# Designing a nanobody against an Acidithiobacillus caldus oxidoreductase

Target, a short-chain dehydrogenase/reductase: MNTDFWRGKRCWLVGASSGIGAACARALADAGARVAISARDQAALDALLAELPQGTAEASSAHLAVAVDVRSDTAVASAWERVHGVWGGVDLLLYLAGNYLPARSWDLDVGRAQDILDINYLGALRAVSCVLPGFLAAGAGHIALTSSVAGLRGLPKSLYYGPSKAALTHLAEILRLDLESRGVRIQVIHPGFVATPLTAQNDFAMPHLLQPEEAAQLLLRGLERKAFEVHFPKAFTRRFHWLRCLPYSWYFPLIRRATGL

Starting nanobody: QVQLVESGGGLVQAGGTLKLSCAASGSISRFNILAWYRQAPGKQRELVASITSRGRPTYADSVKGRFTISKDNAENTLYLRMNSLKPEDTAVYYCKATEIDDEDATFYWGQGTQVTVSS

The predicted pose of the binder on its target:
């Protein structure tokens, strides 16, 4: 990682208590960034905070642990007010919060769909609404939204997850179109499979499975570059770009054969 | 093309200690992440421990406090010291190296070494 890029950056990581988010927090702190880590579980955040390298004098303000339930407008606003109150603002919002439940269409539960959409999509929008006024006033800022290759085109077993991540990718495109000329950088992240407690639930093969530390390194190197899309590992994710170009008459038979479903 | 060769496996009684080695055919300082995986019979391969180029270790919950990952850049070798071994630690242990450049990752795997823990 480029330590000159990250040194002194104020980074708000939403979804940072475990998995990719926790690995990003460690890697950013090791690179000299200040991190504000947010998730529902304050105890998990406190444990992670204790692992991070400390600054010198006034180290108590170097990193923050701020619990939040992203499904609540007021909770997100309050978490932001705490981060803003201590740091005066951030340079990066990295939205990593998400829930994942593989399901087939014959098991549809609209309540599950609402909850996943509320976390994966509306939670991101709430966090963006907090940081955006300050970024516009400064003419500077960086927003990174964690989508998935599952959001690029419909796949089996992503009944709730795929649509929520497609919404994020679409949101990122709109934010880029509106905000690039205002000095606000927008990136969307399309990871493949990462080994987490959530993906441990899968009963299917997960090609090119990354450990969280590998995924964090690839993600953060992507954020150092100007490209709108960060996707990894490329040996796996590059095929999804070709799949997006296929007519439906070719797409559905190909996916049926590739997945065996 | 980097080759990774594991050694140090064997049969040990429960409560025992083993030290695994993974010798690389080239410099390990080029790798961003080095890791040990294991695969028990009939099970999926699982992460045991990893270490970053800066030396930060990470452990699976099932081995935390019992296993220690380390590396020696001068000897181009990754280690796994396994203490307080249990029968459930019986598996083939694999070394993995991850090289990350600006745009992608390359993965290198060893052939594996058998560890058997008798009750």

The site centers on a target helix bearing acidic E213 and E214, then Q217, L218 and R221. Loop residues L210, Q211 and R225 flank it, with K234, R26 and D30 nearby. Both chains are numbered sequentially, without an antibody numbering scheme.

Every structure and binding outcome here is a prediction, with no measured affinity behind it. Each mutant is made from, and compared with, the best design so far.

## The central helix and its neighbors

The first mutant is N32->E/D102->G. In CDR1, N32 only grazes target R221, while D102 in CDR3 forms a salt bridge with that arginine and a backbone hydrogen bond to target R225. The pair is predicted to strengthen binding and is carried forward. E32 now packs against R221 and takes over the salt bridge, G102 makes little contact, and binder I100 gains a backbone hydrogen bond to R221. The arginine may be better served from CDR1, or glycine may relax CDR3.

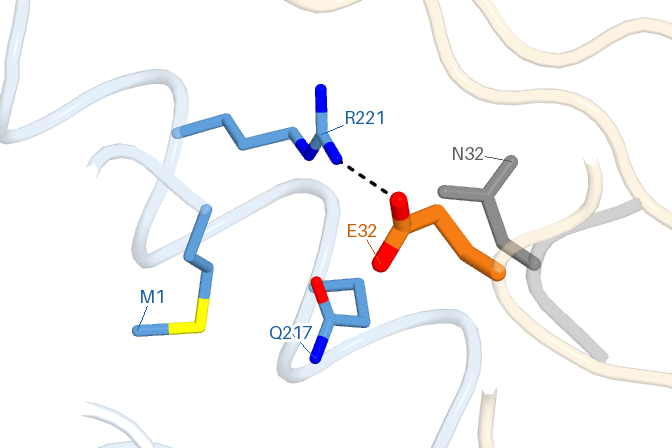
N32->E beside target M1, Q217 and R221, with the old side chain gray, the new one orange and target residues blue. Throughout, dashed lines are the polar contacts of just the one model drawn; the text counts only contacts that most of the models share.

Next comes I33->T/I100->V. I33 rests on target E213 and E214, and I100 on Q217, L218 and R221. These swaps are predicted to weaken binding greatly and are dropped. T33 hydrogen-bonds to E214 but leaves E213, and V100 falls short of Q217. Smaller side chains probably cover the helix less well.

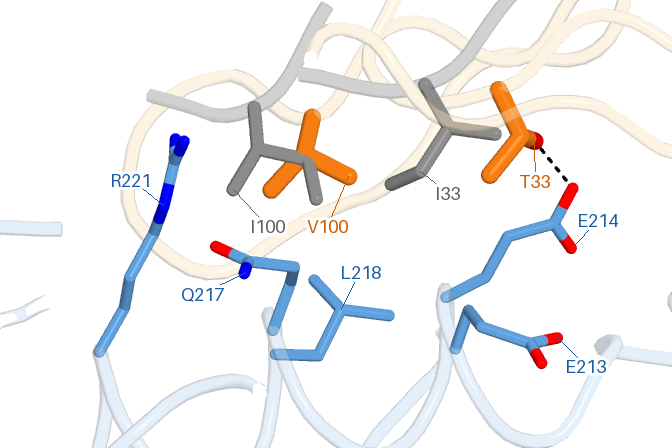
I100->V and I33->T with target E213, E214, Q217, L218 and R221.

R56->Y/K96->R changes two basic residues. R56 in CDR2 pairs with target D30, hydrogen-bonds to the E51 backbone and lies against the like-charged R26; K96 in CDR3 pairs with target E214. The mutant is predicted to be very harmful and is discarded. R96 keeps its salt bridge, whereas Y56 hydrogen-bonds to R26 and E51 and leaves binder R54 to pair with D30. Lost charge at 56 is a plausible cause, though the bulkier R96 could contribute.

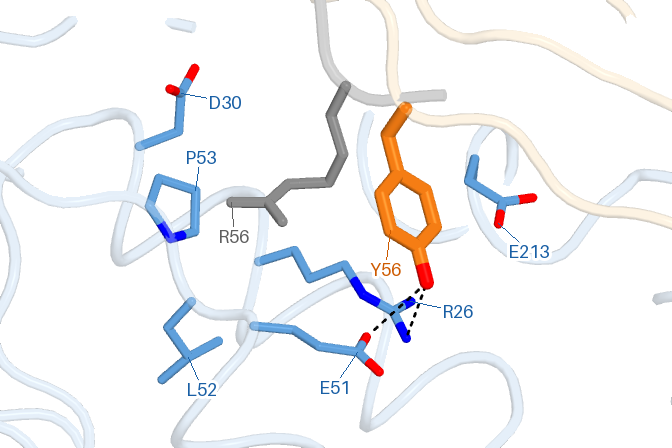
R56->Y among target R26, D30, E51, P53 and E213.

## Around target D30, R221 and L210

In E32->D/R54->S, the original glutamate packs and pairs with target R221, while R54 in CDR2 touches target D30 and hydrogen-bonds to its backbone. The swaps are predicted to be harmless but offer no gain, so neither is kept. D32 retains the salt bridge without the packing, and S54 hardly reaches D30. Unless the effects cancel, either acid serves at 32 and R54 adds little.

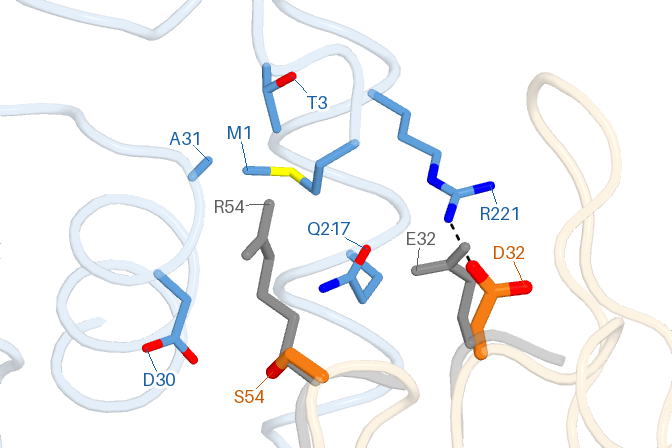
E32->D and R54->S near target D30, A31, Q217 and R221.

I33->H/G102->T replaces the isoleucine lying on target E213 and E214 and the glycine that skims R221. It is predicted to weaken binding and is set aside. H33 packs on Q211 and E214, losing E213 as threonine did, while T102 makes a backbone hydrogen bond to R225. A poorer fit at 33 or a stiffer CDR3 could be responsible.

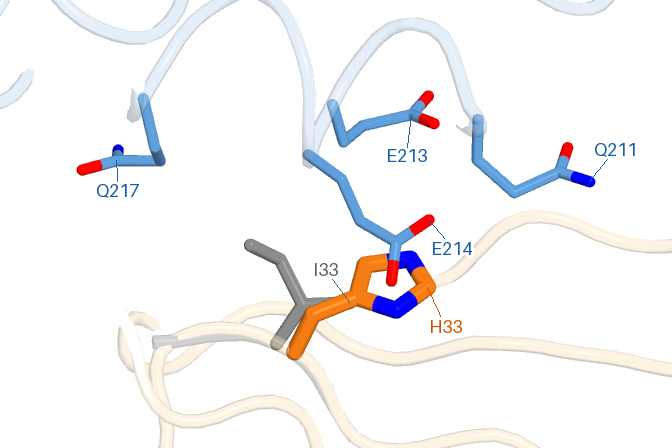
I33->H beside target Q211, E213, E214 and Q217.

E32->D/F107->T again shortens the partner of target R221, and also replaces the CDR3 ring that packs on target L210. The combination is predicted to be harmful and is not retained. D32 still pairs with R221, but T107 leaves L210 and only brushes E214. Since D32 was tolerated earlier, the lost hydrophobic contact is the likelier cause.

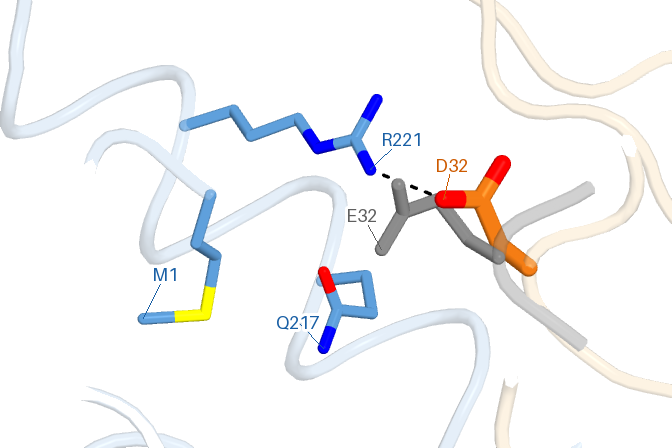
E32->D near target M1, Q217 and R221.

## The L218 surface and its polar borders

I100->M/E103->D alters two CDR3 residues. I100 covers target Q217, L218 and R221; E103 touches R225 and K234 but forms a salt bridge only with the lysine. This mutant is predicted to strengthen binding and becomes the best design so far. M100 covers the same surface, though without the backbone hydrogen bond, and D103 pairs with both R225 and K234. The shorter acid may sit better between the positive charges, and flexible methionine may also help.

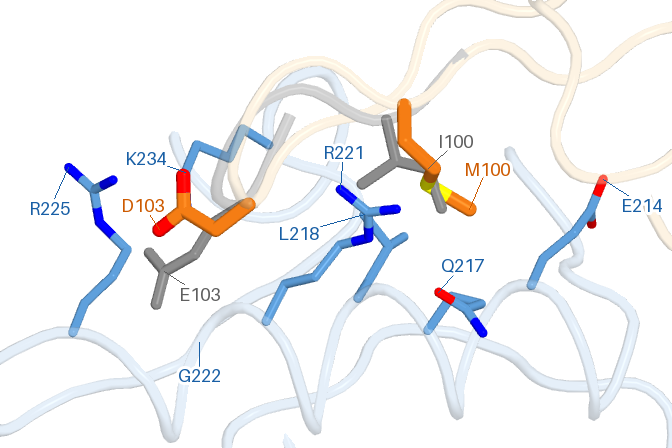
E103->D and I100->M with target Q217, L218, R221, R225 and K234.

With T98->S/M100->F, the residues replaced are a threonine that packs on and hydrogen-bonds to target E214, and the methionine over L218. Predicted binding is essentially unchanged, and the design keeps T98 and M100. S98 preserves the hydrogen bond, while F100 extends its packing to E214, perhaps making up for the lost threonine methyl. Position 100 appears to accept several large hydrophobic shapes.

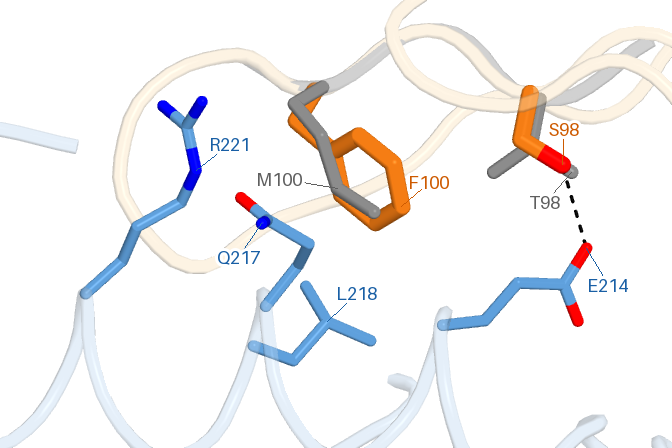
M100->F and T98->S against target E214, Q217, L218 and R221.

S29->L/S50->L replaces two serines. S29 in CDR1 has no stable target contact, and S50 in CDR2 hydrogen-bonds to target Q211. The swaps are predicted to be helpful, and both are adopted. L50 packs on Q211 and E213, while L29 still has no lasting contact. Covering the carbon portions of these polar side chains may be worth more than an exposed hydrogen bond, although an indirect effect of L29 remains possible.

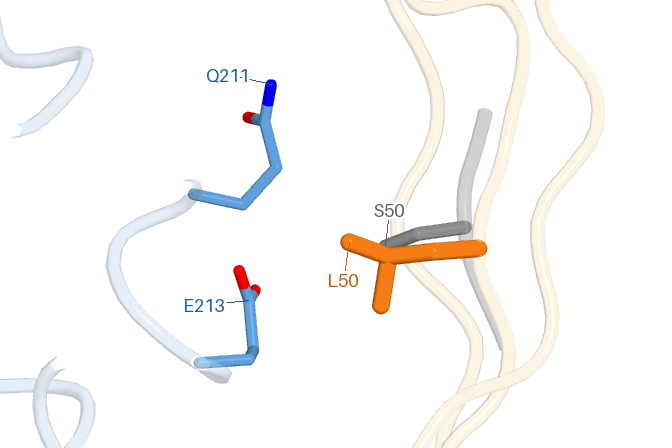
S50->L beside target Q211 and E213.

G102->Y/A105->I enlarges two small CDR3 residues, one barely reaching target R221 and the other touching L218. A large loss of binding is predicted, so neither stays. Y102 packs on and hydrogen-bonds to R225, and I105 still meets L218, but binder D104 loses its hold on target K234 and D103 no longer packs on R225. The added bulk probably displaces the loop.

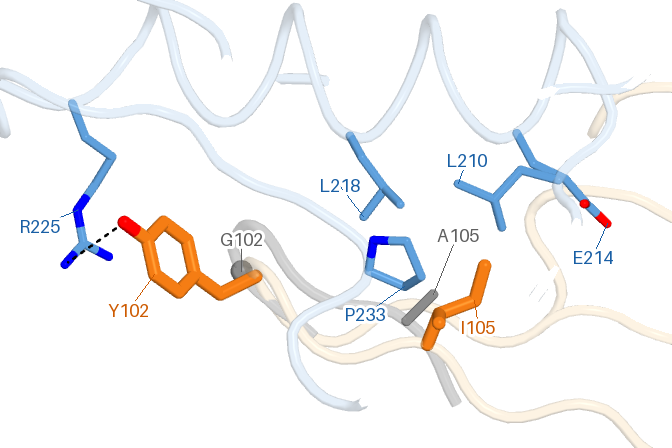
A105->I and G102->Y with target L210, E214, L218, R225 and P233.

## Charged and polar contacts across the site

R54->Y/M100->E changes the arginine at target D30 and the methionine spanning Q217, L218 and R221. The mutant is predicted to weaken binding sharply and is rejected. Y54 hydrogen-bonds to target T3 and packs on D30 and A31. E100 pairs with R221 but abandons Q217 and L218, while the salt bridges from binder E32 to R221 and from D103 to R225 disappear. The new acid seems to sacrifice packing merely to compete for an arginine that already has a partner, though Y54 may share the cost.

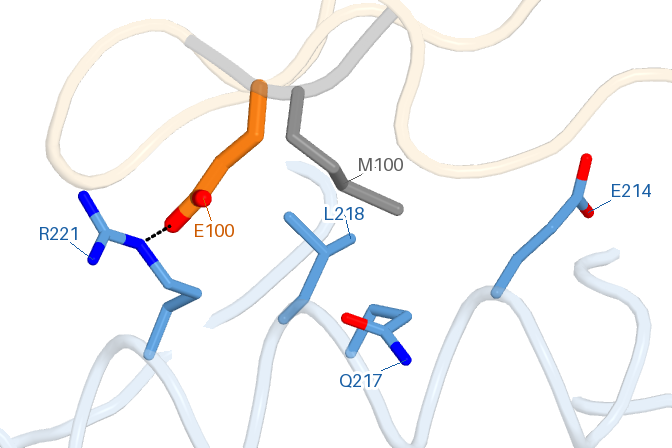
M100->E near target E214, Q217, L218 and R221.

In R56->I/D104->E, R56 starts in contact with target R26, D30 and E51, and D104 packs on target K234 and hydrogen-bonds to its backbone. These swaps are predicted to be harmful and are left behind. I56 makes no stable contact, and binder R54 again pairs with D30. E104 trades the backbone bond for a salt bridge with target R238. The new pairings apparently fail to replace what is lost.

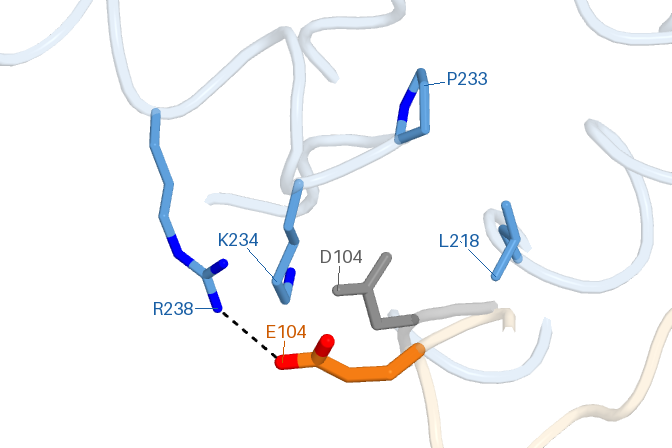
D104->E with target L218, P233, K234 and R238.

R54->A/K96->A trims the arginine bonded to the target D30 backbone and the lysine paired with target E214. Binding is predicted to weaken, and the best design so far stands. A54 still touches D30, but A96 loses steady contact with the target. Because serine was tolerated at 54, the missing E214 salt bridge is the stronger suspect.

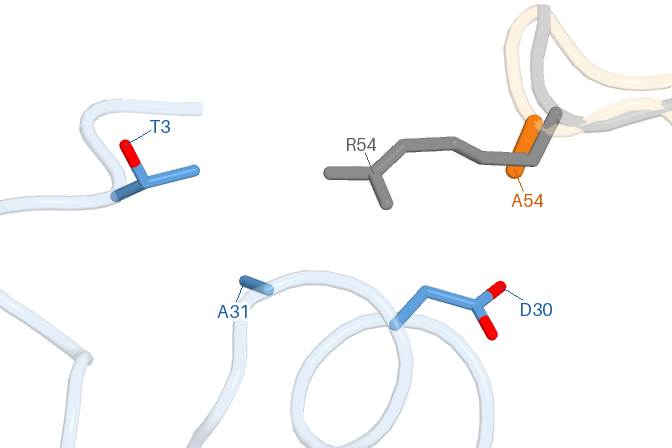
R54->A near target T3, D30 and A31.

T58->H/T98->K replaces threonines that hydrogen-bond to target E213 and E214, respectively. The pair is predicted to be very harmful and is not kept. No reliable bound arrangement emerges, so contacts cannot explain the result. Larger side chains may simply not fit, even where the charge looks complementary.

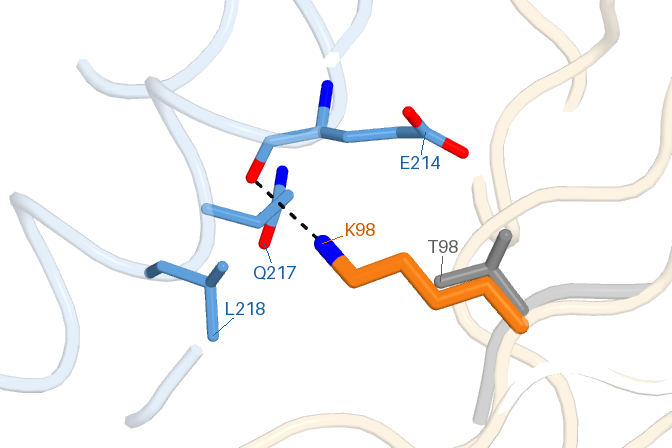
T98->K with target E214, Q217 and L218.

## The interface as a whole

The best design overall carries S29->L/N32->E/S50->L/I100->M/D102->G/E103->D. It is predicted to bind far more strongly than the starting nanobody, with a confidently modelled interface.

Its sequence: QVQLVESGGGLVQAGGTLKLSCAASGSILRFEILAWYRQAPGKQRELVALITSRGRPTYADSVKGRFTISKDNAENTLYLRMNSLKPEDTAVYYCKATEMDGDDATFYWGQGTQVTVSS

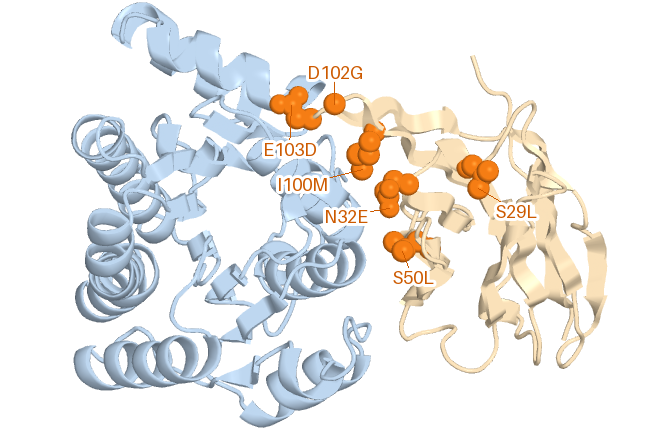
The final complex, with the target pale blue, the binder pale orange and side chains that differ from the start as orange spheres.

Because the swaps came in pairs, preferences at single positions remain inferences. The predictions favor hydrophobic cover along the target helix and adjoining loop: methionine or another large nonpolar residue at binder position 100 over L218, isoleucine at 33 over E213 and E214, leucine at 50 against Q211, and phenylalanine at 107 on L210.

Around that core they favor matched charges: an acid at binder position 32 for target R221, aspartate at 103 for R225 and K234, lysine at 96 for E214, and arginine at 56 for D30. Small hydroxyl residues at 58 and 98 suit target E213 and E214, and binder D104 holds the K234 backbone. Binder position 54 appears less demanding.

The predictions argue against bulk at binder positions 58, 98, 102 and 105, against a smaller or acidic residue at 100, and against adding a salt bridge at the expense of existing packing.